Shaping a nanobody against a Sinomicrobium helix-turn-helix protein

The target is an HTH cro/C1-type domain-containing protein from Sinomicrobium, possibly just one domain of it. The site is a highly charged patch of helices and neighboring loops.

The target sequence is: MDKNDFNRLLGSFVKARRLERKWSQSVLAARAGNNYQNISAIERGEVSPTLYWICEKLAPALETDPKEFISELFSYMAKERAGRK

The starting nanobody is: EVQLVESGGGVVQPGGSLRLSCVASRIEVRDSSMAWYRQTPGNQRDWLATIYLLGGTTYADSVKGRFTVSRDNAKNTVYLQMNSLRPEDTALYYCRDVFSDYWGQGTLVTVSS

Backbone model:
């Protein structure tokens, strides 16, 4: 998996977690201490957020333990790679 | 193939409680992330709660503090404890394996005065 594919899958995962809660990108941004333009860029797969930001800002903003967030992300990515043939 | 069977729905007065069950076959709930959804006629299914692989839980704002998801690995079952029920909680309730398209048939909850 290259970096662009990783960022795309991370972005779709984050978007799905936000949409489940019926939140706008602005709501997620406010909860994560960020702006909506950065949330939008992450969701489009255009930037690579740091592990620090994912674990200390993003996962808590989504009310998810960081260990569970990372585990779910990798499960999602593994399933997406298996289904993309 | 995965099978999920919901049960425990019924009619209850506002403020009442119900516990829904979701019995799984052909998967192990200990190795899965499981979620509860509900649906009213003419609307999309709304996400309510997830229990993650490591046992952590998360909830939609509309049910936080009133609903609790849990699982019993020995019975291969996921539960949704619903307290302080309101008329707007009336819906068909489904469980789902988060990373598959497998859904149960649903169990109906009616909250009426």
């Amino acid at each position: 998996m290259d970096k662009n594919d990783f960022n795309r899958l991370l972005g779709s995962f984050v978007k799905a977690r936000r949409l489940e809660r019926k939140w706008s990108q602005s709501v997620l941004a406010a909860r994560a201490g960020n702006n909506y333009q950065n949330i939008s860029a992450i969701e489009r797969g255009e930037v690579s957020p740091t592990l620090y930001w994912i674990c200390e800002k993003l996962a808590p903003a989504l009310e998810t333990d960081p260990k569970e967030f990372i585990s779910e992300l990798f499960s999602y990515m593994a399933k997406e790679r298996a289904g993309r043939k | 193939e995965v099978q999920l069977v919901e049960s425990g729905g019924g009619v209850v007065q506002p403020g009442g409680s119900l516990r829904l069950s979701c019995v799984a076959s052909r998967i192990e709930v200990r190795d899965s992330s499981m979620a509860w959804y509900r649906q009213t006629p003419g609307n999309q299914r709304d996400w309510l709660a997830t229990i993650y692989l490591l046992g952590g839980t998360t909830y939609a704002d509309s049910v936080k503090g009133r609903f609790t998801v849990s699982r019993d690995n020995a019975k291969n079952t996921v539960y949704l404890q619903m307290n302080s029920l309101r008329p707007e909680d009336t819906a068909l309730y489904y469980c789902r394996d988060v990373f598959s398209d497998y859904w149960g048939q649903g169990t109906l909850v009616t909250v009426s005065s």

Residues are numbered sequentially along each chain, without an antibody numbering scheme. All structures and outcomes here are computed, and none has been confirmed by experiment.

We begin with Y52F in the binder's CDR2. Tyr52 hydrogen-bonds to the target's Thr64 and rests against Thr64, Glu68 and Glu72. Predicted affinity increases greatly, and this becomes the best design so far. Phe52 gives up the hydrogen bond but keeps the packing, which suggests that the ring is useful and the hydroxyl costs more to accommodate than it returns.

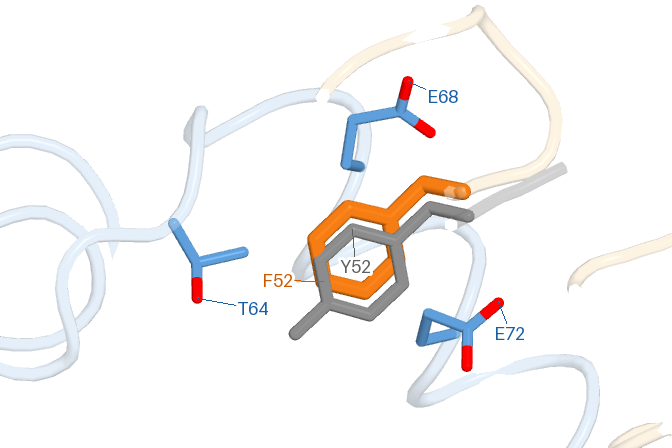
Y52F beside the target's Thr64, Glu68 and Glu72, with the old side chain gray, the new one orange and target residues blue. Dashes in these pictures mark polar contacts in a single prediction; only those that persist from model to model count as bonds in the text.

Next, F52Y/L53W restores the hydroxyl and enlarges Leu53, which only grazes the target's Glu68 and Ser71. The modelled interaction gets much weaker. No reliable binding arrangement emerges. Tyrosine is already the poorer choice at 52, so the tryptophan's share is unclear.

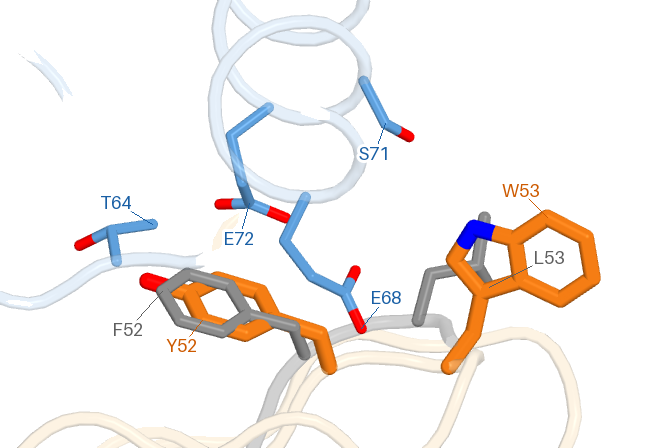
F52Y/L53W laid onto the earlier pose, near the target's Thr64, Glu68, Ser71 and Glu72.

F52Q/G55E replaces the same ring along with Gly55, whose backbone hydrogen-bonds to the target's Glu68. The pair is predicted to destabilize the complex severely. The binder's placement becomes uncertain; losing the ring and bringing an acid near Glu68 could both contribute.

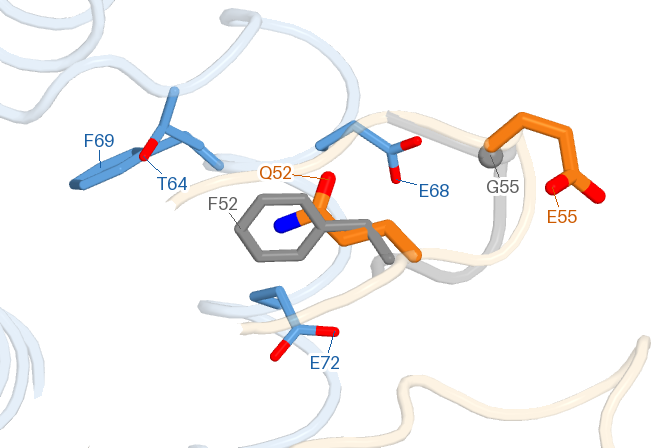
F52Q/G55E laid onto the earlier pose, near the target's Thr64, Glu68, Phe69 and Glu72.

S32N/F52Y alters Ser32 in CDR1, which has no consistent target contact, and swaps the packed Phe52 for tyrosine. Predicted affinity decreases sharply. Asn32 finds no steady partner, and Tyr52 keeps the packing without bonding to the target's Thr64. The returning hydroxyl may be explanation enough.

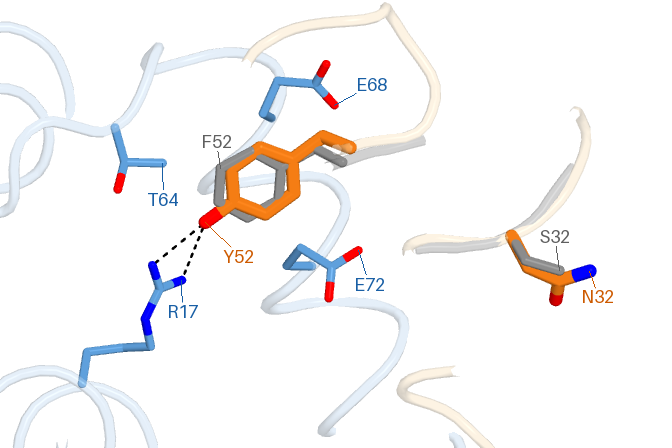
S32N/F52Y with the target's Arg17, Thr64, Glu68 and Glu72.

In S33A/Y59I, the binder's Ser33 starts out hydrogen-bonded to the target's Glu72, and Tyr59 in CDR2 bonds through its backbone to the target's Arg21. The modelled interaction gets far weaker, with no dependable pose. Alanine cannot make the serine's bond, and isoleucine might disturb the local backbone, but we cannot separate the two effects.

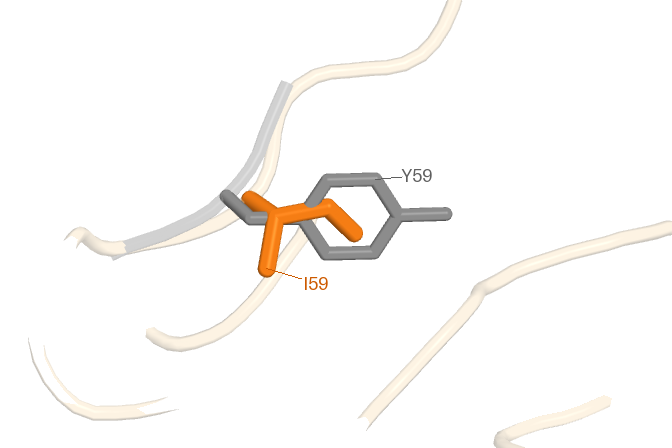
Y59I laid onto the earlier pose, with no target residue close enough to draw.

L54R changes a CDR2 leucine that lies against the target's Glu68 and bonds to it through the backbone. This is predicted to destabilize the complex greatly, and the binder has no clear placement. An arginine near a glutamate sounds attractive, but leucine's shape may matter more, and the target's Lys67 could repel the new charge.

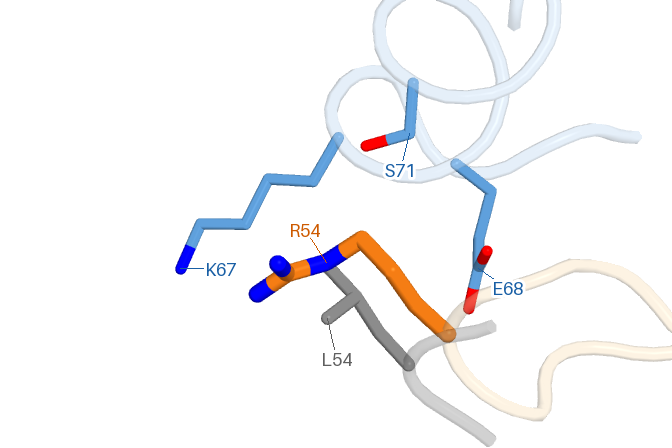
L54R near the target's Lys67, Glu68 and Ser71.

R96S removes a positive charge in CDR3 that sits near the target's Lys79, also positive. Predicted affinity decreases steeply, and the pose is unresolved. The contacts do not explain this; perhaps Arg96 supports the shape of its own loop.

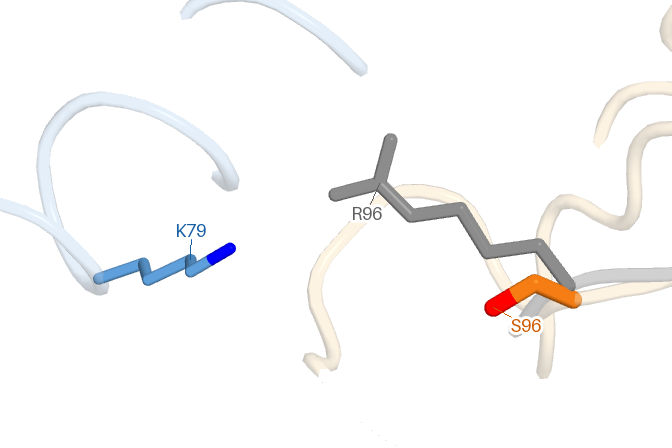
R96S laid onto the earlier pose, near the target's Lys79.

T57Y/D101Q changes Thr57 in CDR2, which just brushes the target's Glu63, and Asp101 in CDR3, which forms a salt bridge with the target's Lys79. The modelled interaction gets weaker. Neither new residue holds a steady contact. The binder's Asp97 takes over the bridge, but its Tyr59 and Asp61 lose hydrogen bonds to the target's Arg21 and Trp23, so the cost may be spread across the interface.

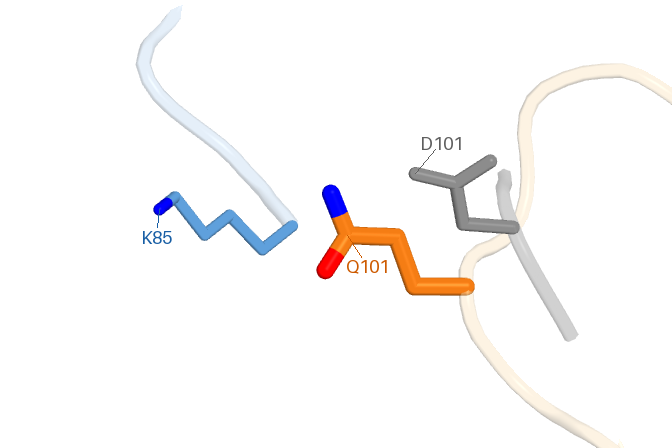
D101Q near the target's Lys85, with the old binder laid onto the new pose.

F52G removes the side chain lying across the target's Thr64, Glu68 and Glu72. Predicted affinity decreases dramatically, and no trustworthy pose remains. Glycine offers nothing to pack and may also loosen the loop.

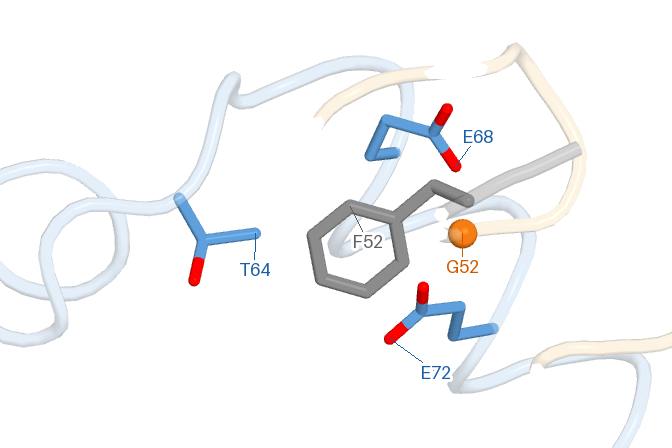
F52G beside the target's Thr64, Glu68 and Glu72.

L54I/D101M alters the leucine against the target's Glu68 and the aspartate paired with its Lys79. Together they are predicted to destabilize the complex substantially. The binding arrangement is uncertain. Methionine cannot form the salt bridge, and isoleucine's branch next to the backbone may strain CDR2, though either could dominate.

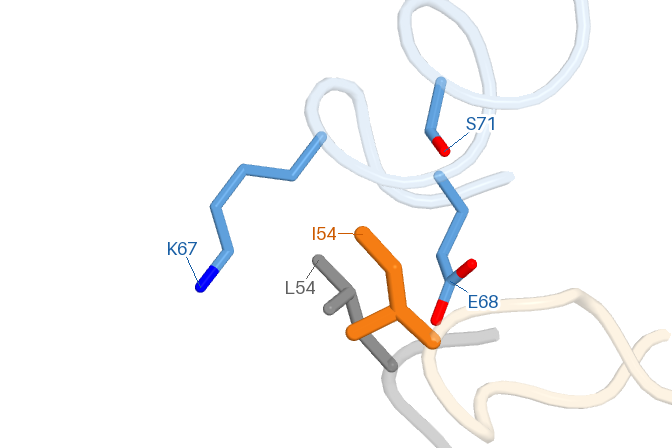
L54I near the target's Lys67, Glu68 and Ser71.

G56K adds a long, positive side chain to a CDR2 glycine whose backbone bonds to the target's Glu68. The modelled interaction gets much weaker, without a settled pose. Despite the acids nearby, this turn probably needs glycine's small size or backbone freedom.

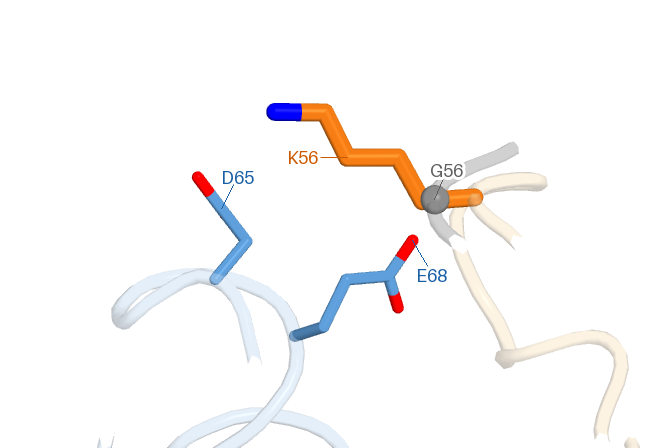
G56K near the target's Asp65 and Glu68.

L53H/V98R changes two residues in only marginal contact: Leu53 with the target's Glu68 and Ser71, and Val98 in CDR3 with its Glu72. The pair is predicted to stabilize the complex, and it joins Y52F in the best design so far. His53 hydrogen-bonds to Ser71, while Arg98 forms salt bridges with the target's Glu20 and Glu72, despite the like charge of its Arg17. Both plausibly help by reaching polar partners that the hydrophobic residues could not use, but neither earns the credit alone.

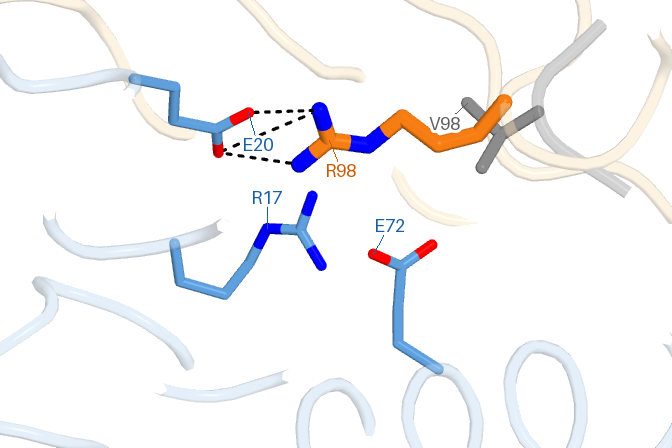
V98R among the target's Arg17, Glu20 and Glu72.

From this design, F52Y/R98V reverts the packed phenylalanine and the salt-bridging arginine while keeping His53. Predicted affinity decreases heavily, and the binder cannot be placed with confidence. His53 apparently cannot make up for both reversions.

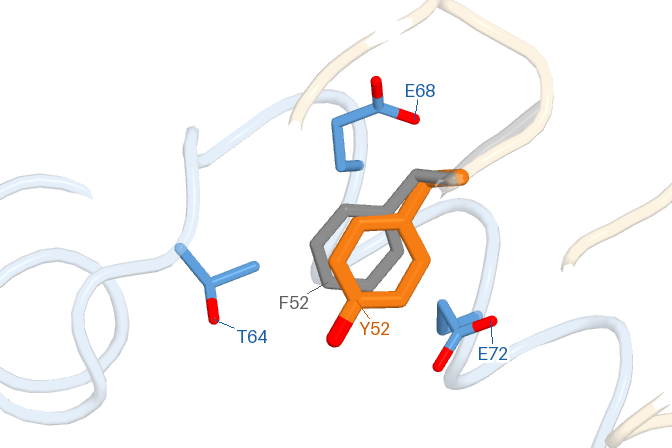
F52Y laid onto the earlier pose, beside the target's Thr64, Glu68 and Glu72.

F52S puts a small polar residue where the ring meets the target's Thr64, Glu68 and Glu72. The modelled interaction gets far weaker. Ser52 hydrogen-bonds to Glu68 and still touches Glu72, but the binder's Leu54 and Gly55 lose their backbone bonds to Glu68, and its Thr58 lets go of the target's Arg21. The ring seems to position the rest of CDR2.

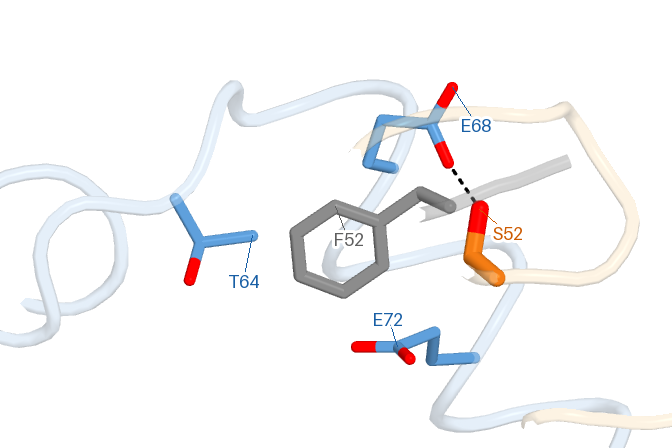
F52S beside the target's Thr64, Glu68 and Glu72.

F52L/D101Y exchanges that ring for a branched hydrophobic side chain and replaces the aspartate bridging to the target's Lys79. This variant is predicted to destabilize the complex strongly. Leu52 packs against the target's Glu68 and Glu72 but misses Thr64, and Tyr101 hydrogen-bonds to the target's Glu80. The binder's Thr58 and Tyr59 lose their hydrogen bonds to the target. Reduced packing and the missing salt bridge may share the blame.

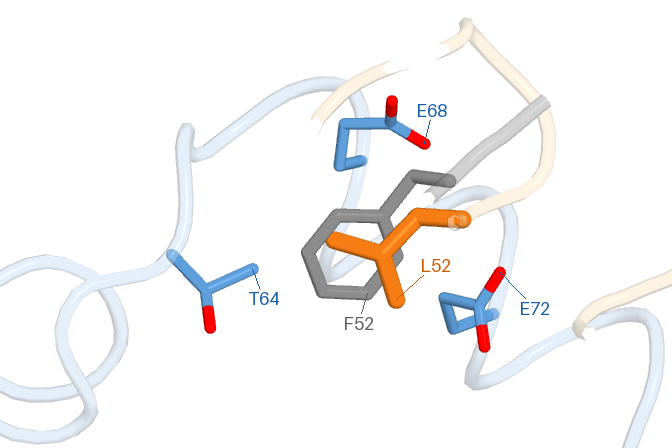
F52L beside the target's Thr64, Glu68 and Glu72.

G55A/G56T gives side chains to both glycines whose backbones bond to the target's Glu68. Predicted affinity decreases greatly. Those bonds disappear, leaving Ala55 and Thr56 in only glancing contact with Glu68, and Thr56 with the target's Asp65. Even modest side chains appear to disturb this turn.

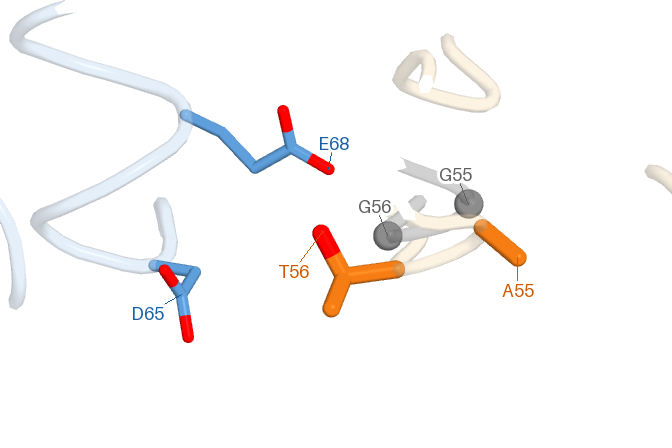
G55A/G56T near the target's Asp65 and Glu68.

The best design overall carries Y52F/L53H/V98R. Its predicted affinity is far higher than at the start, although the modelled interface is only moderately confident.

Its sequence is: EVQLVESGGGVVQPGGSLRLSCVASRIEVRDSSMAWYRQTPGNQRDWLATIFHLGGTTYADSVKGRFTVSRDNAKNTVYLQMNSLRPEDTALYYCRDRFSDYWGQGTLVTVSS

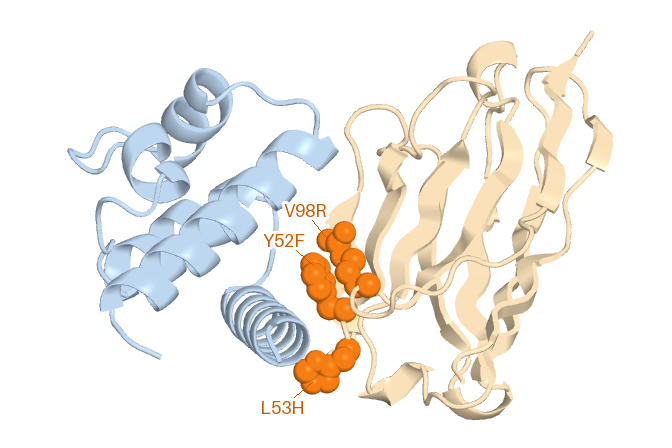
The final complex, with the target pale blue, the binder pale orange and side chains that differ from the start as orange spheres.

So what does this target want? The predictions favor phenylalanine at binder position 52, spanning the target's Thr64, Glu68 and Glu72, followed by a Leu54, Gly55 and Gly56 turn that offers its backbone to Glu68. They favor His53 and Arg98 as a pair, reaching the target's Ser71 and its Glu20 and Glu72, respectively. They also support keeping Arg96 and, less certainly because these were only changed in pairs, Ser33, Tyr59 and Asp101. The binder's Trp47 and Phe99 supply further packing but were never varied.

The predictions argue against a hydroxyl or a smaller side chain at 52, and against side chains on the glycine turn. Above all, they caution against choosing by charge alone: adding a positive residue at 54 or 56 and removing an apparent repulsion at 96 each lower predicted affinity.